Design review of a minibinder against a RelE/StbE family toxin

The target is a bacterial addiction module toxin of the RelE/StbE family.

Target sequence: MVRINWTDQAVYDLKEIADFISKDSVKYARFQVKRLKTRTDILKTNPFSGQNTDFFNDKTIRQLTEGSYIIIYKIINESRIDILTVHHTARNLNKRNLGL

Starting binder sequence: DFENFAALSPAEKRERLREAAPDFDRAERLFANGDDDVDYDELVESFIDFWIAMRAFERAGGEPDPEVDRELAEAYEAFKAALAR

In silico complex, binder last:
């Protein structure tokens, strides 16, 4: 019922993630991409299951965590969700704390 | 099917991949446009699998690798099928 759209930015992010991992393991790169995509399947039935983000002051922009990755999505309407970006949770605390 | 690609000369393999470029470019444009009529959920996985397989083929540097060749052919066929929907 709810359709998931993967934006150009999100697809670019997946290509970069896959490229990085595939230098070491093509099988793991494919596994990781499938895991990230599958993680979003819950949004088809539970759009608000992700964590609300205070940074945007917008209840429709939410996030999911999957391993070391954060998936940021937006609830566009009752039938559509956009995956906005996927990024690695860098262990750079300064970047996360200051990127507010 | 997969043995056909693996049996191609390096030049023929590059030509087969060149023939895939319009499909790849079409998918890129679909992602950029965000068309409401497109089901991106199933397209994205096959597109990225094809991307990974192409990168593995490039890293082989023209040296024959039957597993890489088979993976690329399978990934392209899955991608074409997803793109046609």
């Amino acid at each position: 019922m709810v359709r998931i759209n993967w934006t150009d930015q999100a697809v670019y992010d997946l290509k970069e993630i896959a490229d990085f991992i595939s230098k070491d393991s093509v099988k793991y790169a494919r596994f990781q991409v499938k895991r990230l995509k599958t993680r979003t399947d819950i949004l088809k039935t539970n759009p608000f299951s992700g964590q609300n983000t205070d940074f945007f002051n917008d209840k429709t922009i939410r996030q999911l965590t999957e391993g070391s990755y954060i998936i940021i999505y937006k609830i566009i309407n009752e039938s559509r969700i956009d995956i906005l970006t996927v990024h690695h949770t860098a262990r750079n605390l300064n970047k996360r704390n200051l990127g507010l | 099917d997969f043995e056909n690609f693996a049996a191609l000369s390096p030049a023929e393999k590059r030509e087969r991949l060149r023939e895939a470029a319009p499909d790849f470019d079409r998918a890129e444009r679909l992602f950029a446009n965000g068309d409401d009529d497109v089901d991106y959920d199933e397209l994205v996985e096959s597109f990225i699998d094809f991307w990974i397989a192409m990168r593995a083929f490039e890293r082989a540097g023209g040296e024959p690798d039957p597993e890489v060749d088979r993976e690329l052919a399978e990934a392209y066929e899955a991608f074409k099928a997803a793109l046609a929907r």

Every effect reported here rests on a calculated assessment of a predicted interface, so neither structures nor outcomes are measured.

The first design combines Asp36Asn in a binder loop with Phe47Gly and Trp51Phe in helix 2, and it is computed to be far less favorable than the start. Neutral Asn36 still touches target Arg3 but gives up the salt bridges to Arg3 and Arg80. Gly47 has no side chain to cover target Val11 and Lys15, and Phe51 lacks the ring NH needed to bond to the Lys15 backbone. Binder Glu28 also loses its salt bridge to that lysine. Any of these losses could contribute, and the starting design remains the current lead.

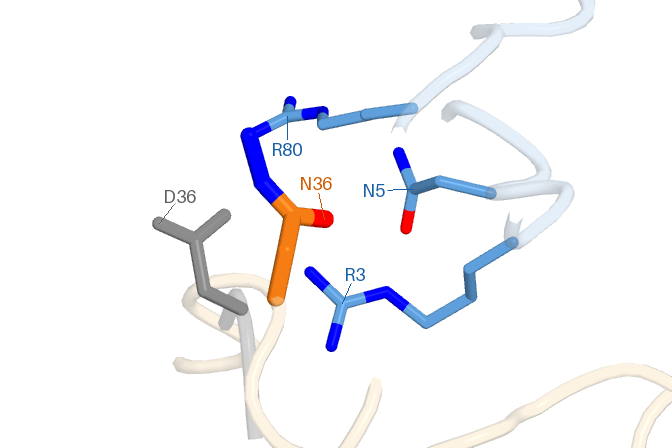
Asp36Asn beside target Arg3, Asn5 and Arg80, with the old side chain in gray, the new one in orange and target residues in blue. Here and below, any dashes link polar atoms that lie close in one sampled model; the text follows the consensus of the predictions, so the two can differ.

Asp36Glu, Tyr40His and Ala82Leu together are predicted to be harmless but bring no gain, so they are not kept. The longer acid at position 36 preserves the salt bridges to target Arg3 and Arg80. In helix 2, His40 rests against target Asn5 as the tyrosine does and adds a hydrogen bond to it. Position 82, in helix 3, stays out of the interface.

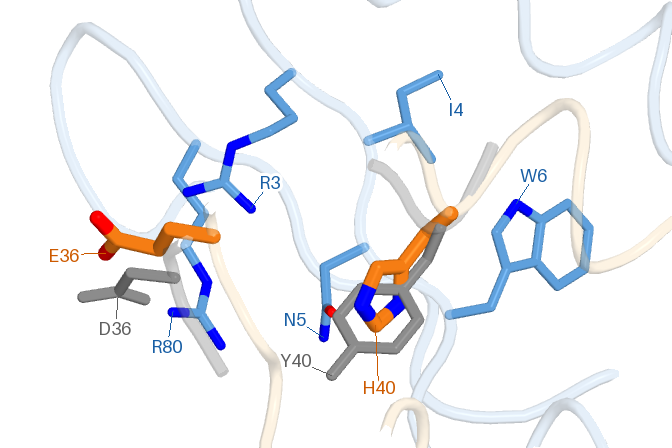
Tyr40His and Asp36Glu with target Arg3, Asn5, Trp6 and Arg80.

With Glu45Tyr, Ile48Ala and Asp49Tyr, all in helix 2, the binder underperforms badly in silico. In the current lead, Glu45 lies against target Lys34, Ile48 nestles among Leu14, Lys15 and Val33, and Asp49 pairs with Arg30. The variant cannot be placed reliably on the target, so its contacts are unknown. Shrinking a central hydrophobic residue while removing acids beside basic target residues plausibly takes away too much at once.

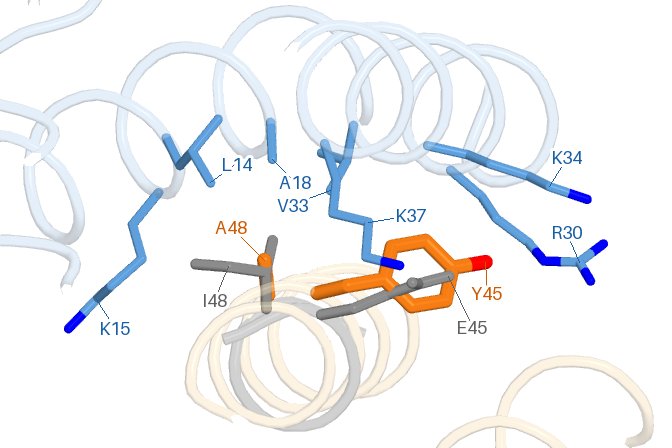
Ile48Ala and Glu45Tyr with target Leu14, Lys15, Val33 and Lys34.

The loop mutation Gly34Asp is computed to be neutral and is set aside. The glycine only grazes target Asn5 and Arg80, whereas the aspartate forms a salt bridge with Arg80. Binder Asp36 already pairs with that arginine, which may leave little for another acid to add.

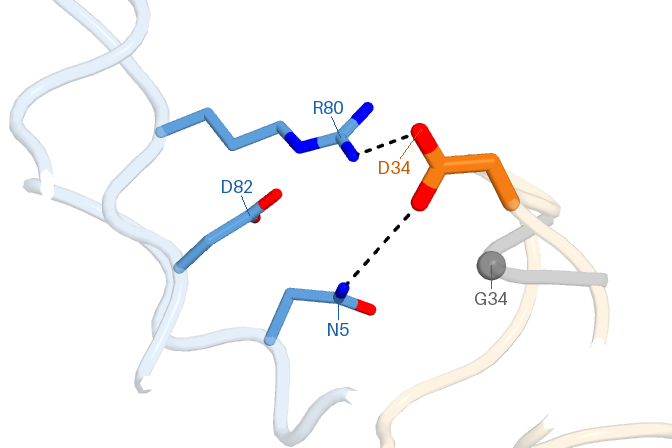
Gly34Asp near target Asn5, Arg80 and Asp82.

Asp36Leu, Asp41Asn and Arg59Tyr are, as a set, strongly disfavored by the calculation. Leu36 and Asn41 still touch the target, but without the salt bridges from position 36 to target Arg3 and Arg80 or from position 41 to Lys37 and Lys44. Farther along helix 2, Tyr59 meets target Ser22 and Lys23 but drops the arginine's hydrogen bonds to Ser22. New contacts elsewhere, including a salt bridge from binder Glu67 to target Lys27, apparently do not compensate.

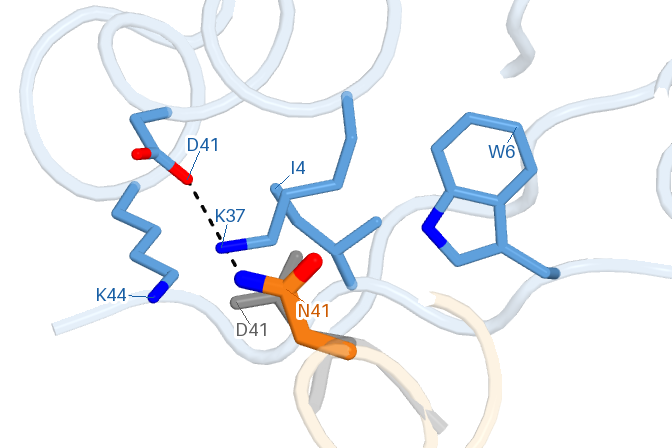
Binder Asp41Asn with target Trp6, Lys37, Asp41 and Lys44.

On its own, Phe47Ser is predicted to be harmful. The phenyl ring covers target Val11 and Lys15, while the small, polar serine scarcely reaches the lysine. The salt bridge from binder Glu28 to Lys15 disappears again, suggesting that phenylalanine both buries nonpolar surface and helps position the lysine.

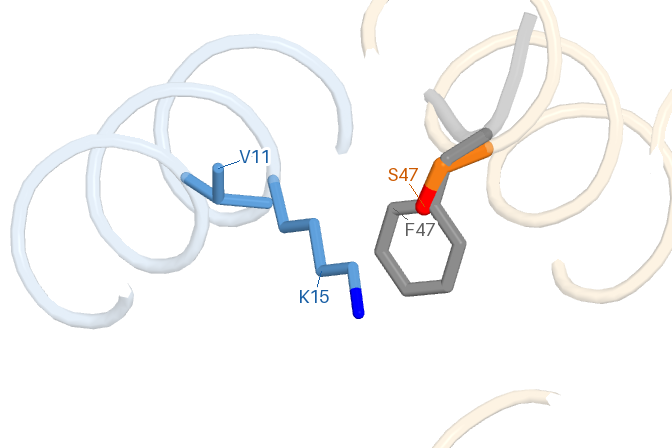
Phe47Ser opposite target Val11 and Lys15.

In helix 1, Phe31Asp is computed to be highly unfavorable. Phe31 sits against target Val11, but the aspartate makes only glancing contact with Asn5, Trp6 and Val11. A carboxylate is costly to pull out of water and gains little from a valine, so this spot probably calls for a hydrophobic side chain.

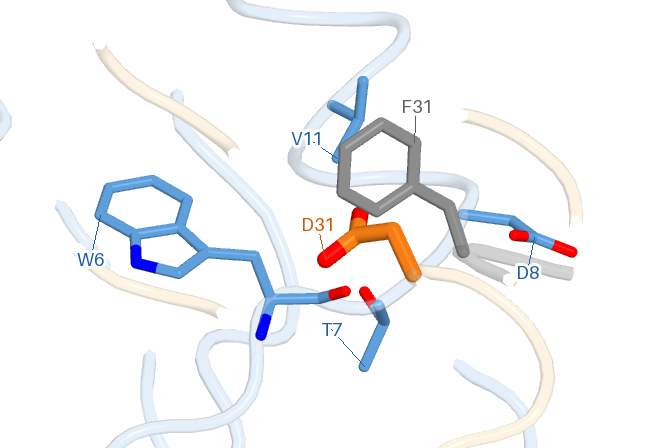
Phe31Asp with target Trp6, Thr7, Asp8 and Val11.

A design carrying Glu28Ala, Asp36Glu and Phe47Met underperforms the current lead by a wide margin in silico. Ala28, in helix 1, cannot pair with target Lys15. Glu36 touches target Arg3 but this time forms no salt bridges, while Met47 keeps contact with Val11 and Lys15. The missing charge pairs are a reasonable explanation, though their effect cannot be separated from that of losing the ring.

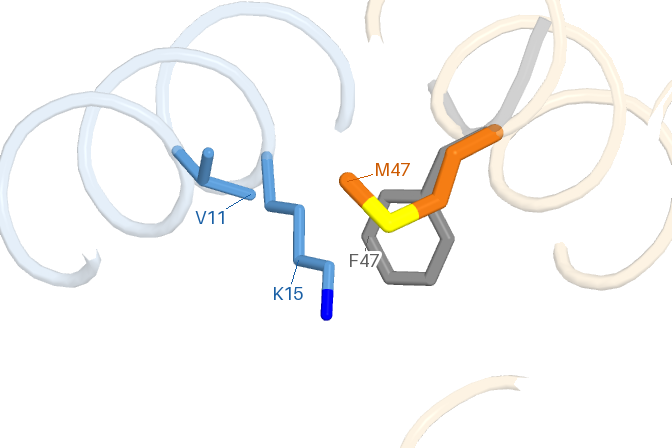
Phe47Met beside target Val11 and Lys15.

Ala53Phe, in helix 2, is favored by the calculation and becomes the current lead. The alanine has no lasting contact with the target, whereas the phenylalanine reaches target Val26 and Arg30. An aromatic ring suits both a valine and the long, flat-ended side chain of arginine, so the gain likely comes from burying more surface.

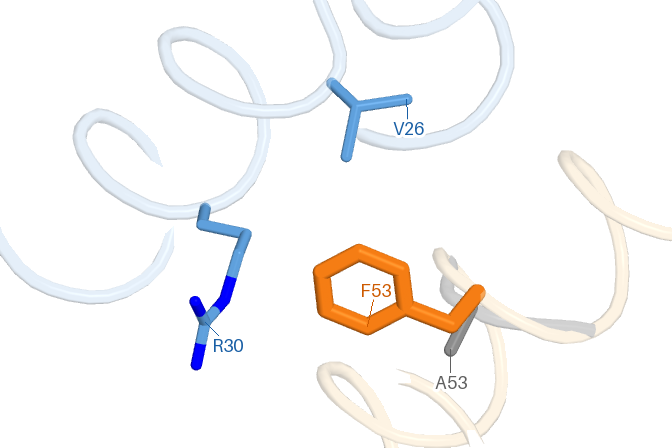
Ala53Phe with target Val26 and Arg30.

Added to the new lead, Asp49Glu is predicted to make no real difference and is not retained. Either acid forms a salt bridge with target Arg30, and the glutamate also lies along it. The charge pairing seems to tolerate both lengths.

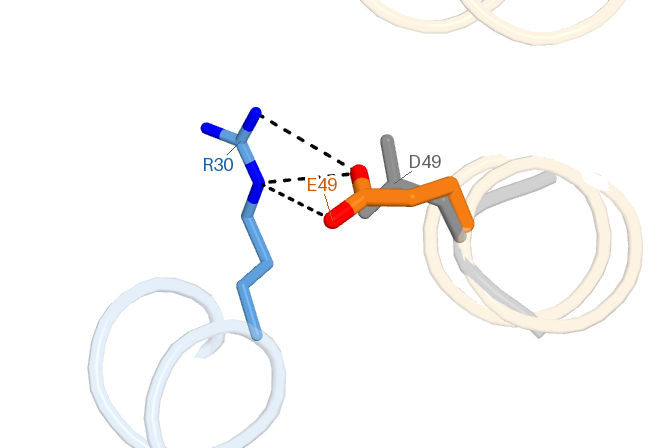
Asp49Glu next to target Arg30.

Phe47Met, now tried alone, is computed to be unfavorable. The methionine only brushes target Val11 and Lys15, and the salt bridges from binder Glu28 to target Lys15 and from binder Asp36 to target Arg80 are lost. Hydrophobicity alone appears insufficient here, perhaps because a flexible chain cannot reproduce the fit of a rigid ring.

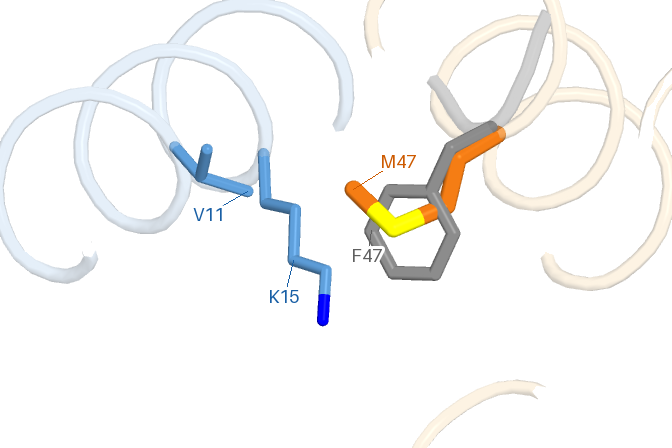
Phe47Met facing target Val11 and Lys15.

The combination of Ala32Glu, Asp36Met and Arg55His underperforms in silico. Glu32, in helix 1, brings a negative charge close to target Asp8. Met36 makes a backbone hydrogen bond with target Arg3 but forfeits the salt bridge to Arg80, and His55, in helix 2, replaces a salt bridge to target Asp19 with a hydrogen bond. Binder Glu45 and Arg59 lose salt bridges too, so poorer charge matching is a plausible shared cause.

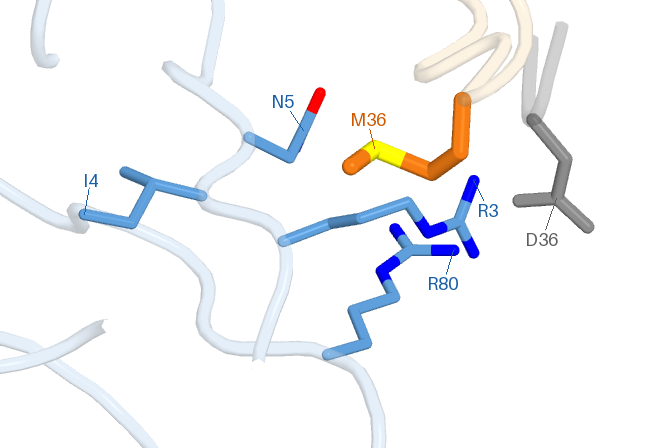
Asp36Met with target Arg3, Ile4, Asn5 and Arg80.

Glu28Gln, Asp41Val and Phe53Trp are together predicted to be very harmful. Gln28 no longer pairs with target Lys15. Val41 contacts target Ile4 and Lys37 and removes a like-charge encounter with the target's own Asp41, but it sacrifices a hydrogen bond to Trp6 and the salt bridge to Lys44. Binder Trp51 also loses its bond to the target backbone. Since Trp53 still covers target Val26 and Arg30, the lost acids are the likelier cause, although neither is isolated.

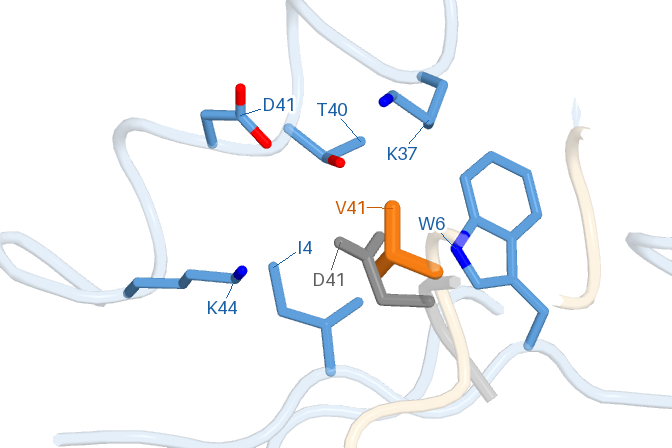
Binder Asp41Val among target Ile4, Trp6, Lys37, Asp41 and Lys44.

For Tyr40Pro, Asp41Ala and Arg59Met, the computed result is strongly unfavorable. No dependable arrangement of the complex emerges, so only the old contacts can be read: Tyr40 with target Asn5, binder Asp41 with target Trp6, Lys37 and Lys44, and Arg59 with target Asp19 and Ser22. The mutations strip polar groups from both ends of the contact face of helix 2, and proline may also disturb the local backbone.

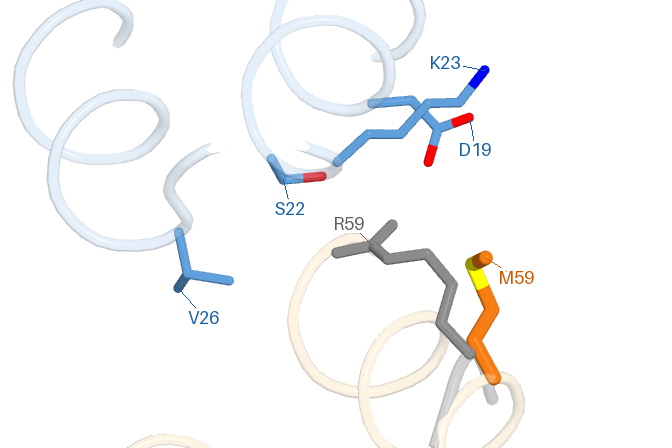
Arg59Met, with the variant laid onto the earlier design's pose, near target Asp19, Ser22, Lys23 and Val26.

With Ala6Glu, Asp37Ser and Tyr40His, the binder outperforms the current lead in silico, and all three are carried forward alongside Phe53. His40 keeps the contact with target Asn5, extends it to Trp6 and hydrogen bonds to the Trp6 backbone, a sensible role for a compact polar ring beside a strand. Loop positions 6 and 37 have no persistent target contact before or after. Target Asp19 gains a hydrogen bond from binder Trp51 and loses its salt bridge with Arg59. His40 cannot take sole credit, especially as it also appears in an earlier neutral design.

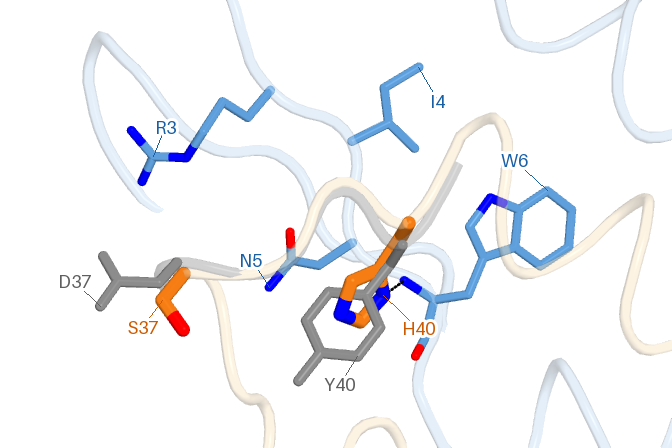
Tyr40His and Asp37Ser with target Arg3, Ile4, Asn5 and Trp6.

Phe47Tyr is heavily disfavored by the calculation. The tyrosine keeps the contact with target Val11 and adds a hydrogen bond to Lys15, but the binder shifts on the target. Helix 1 loses the contacts of Glu28, Phe31 and Ala32 with target Lys15, Val11 and Asp8, respectively. New interactions, such as binder Asp39 with target Lys44, do not appear to offset this. The added hydroxyl seems not to fit the original arrangement.

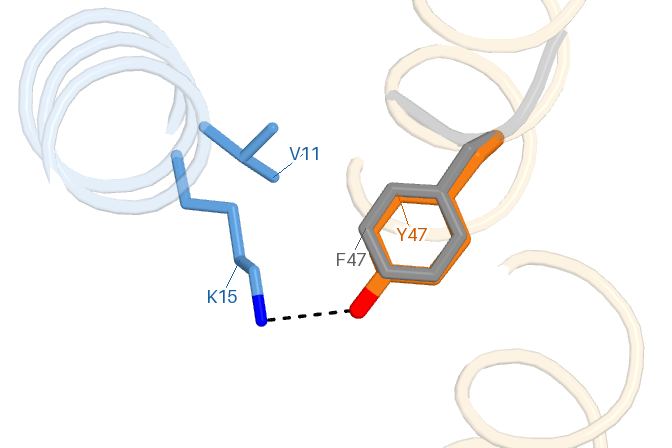
Phe47Tyr with target Val11 and Lys15.

Phe2Leu, Asp49Glu and Lys80Gln are jointly computed to be much less favorable than the current lead. Leu2, in a loop, newly reaches target Val26 and Arg30, Glu49 keeps the Arg30 salt bridge, and position 80 in helix 3 stays off the target. Meanwhile, binder Glu28, Phe31 and Ala32 lose the same contacts as in the previous design. Asp49Glu is neutral alone on an earlier lead, so one possibility is that engaging the binder's N-terminus draws helix 1 away.

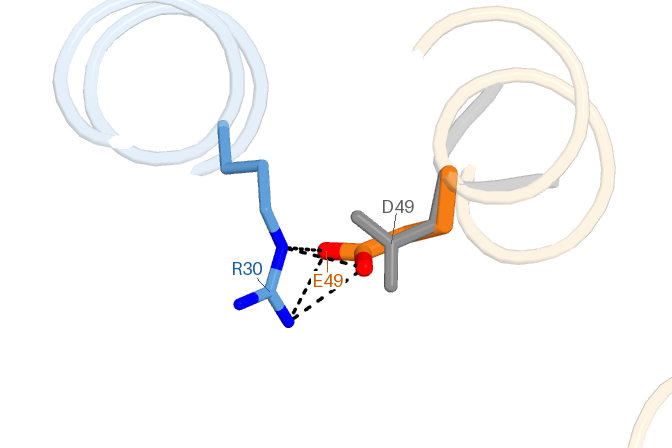
Asp49Glu opposite target Arg30.

Phe24Tyr, in helix 1, is predicted to be neither helpful nor harmful, and the current lead stands. The new hydroxyl turns a marginal contact with target Lys15 into a hydrogen bond. Target Asp19 regains its salt bridge with binder Arg59 but loses contact with Trp51, and these changes may roughly cancel.

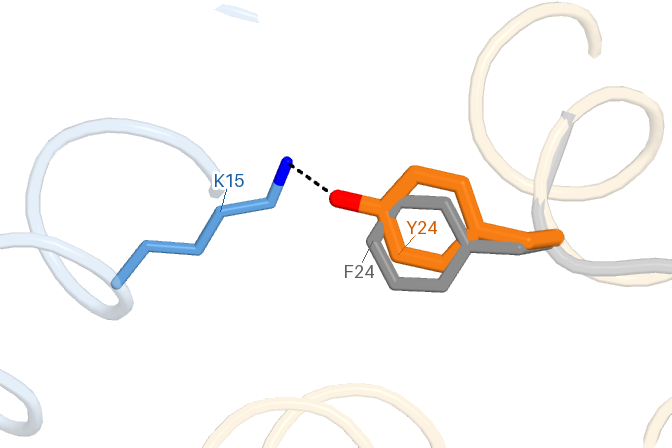
Phe24Tyr beside target Lys15.

The best design overall carries Ala6Glu, Asp37Ser, Tyr40His and Ala53Phe. It is computed to be far more favorable than the start, and its interface is predicted with confidence.

Final binder sequence: DFENFEALSPAEKRERLREAAPDFDRAERLFANGDDSVDHDELVESFIDFWIFMRAFERAGGEPDPEVDRELAEAYEAFKAALAR

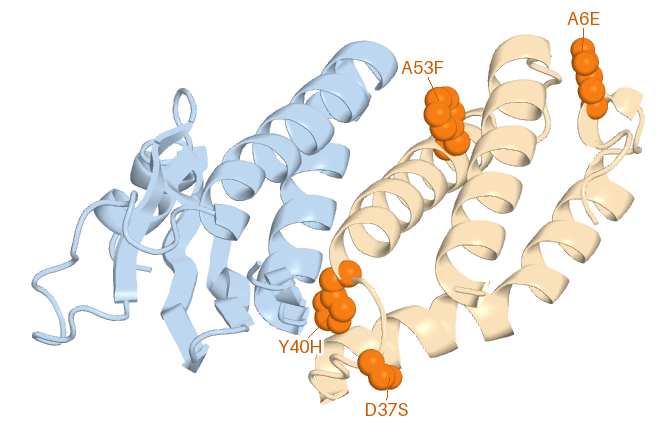
The whole final complex, with the target in pale blue, the binder in pale orange and side chains that differ from the start as orange spheres.

The predictions favor a binder that presents a hydrophobic face along helix 2, supported by helix 1. The clearest evidence, from single mutations, is for phenylalanine at positions 31 and 47 against target Val11, and at 53 against target Val26 and Arg30. Ile48 and Ile52 fill the middle, over target Leu14, Ala18, Ala29 and Val33, with Trp51 beside target Lys15 and Asp19. Their case is less direct, as Ile48 and Trp51 change only in combinations and Ile52 is never varied.

Around this core, the calculation favors matched charges: binder Glu28 with target Lys15, Asp36 with Arg3 and Arg80, Asp41 with Lys37 and Lys44, Glu45 with Lys37, and Asp49 and Glu71 with Arg30. Glutamate can also serve at 49. Binder Arg55 pairs with target Asp19, while Arg59 and His40 hydrogen bond to target Ser22 and the Trp6 backbone, respectively. Most of these polar preferences are inferred from modelled contacts and combined mutations.

The predictions argue against serine, methionine or tyrosine at position 47, an acid at 31, and combinations that remove the paired acids or loosen the hold of helix 1. Extra polar contacts from positions 24 and 34 bring no computed gain, so preserving the hydrophobic fit and the existing charge pairs comes first.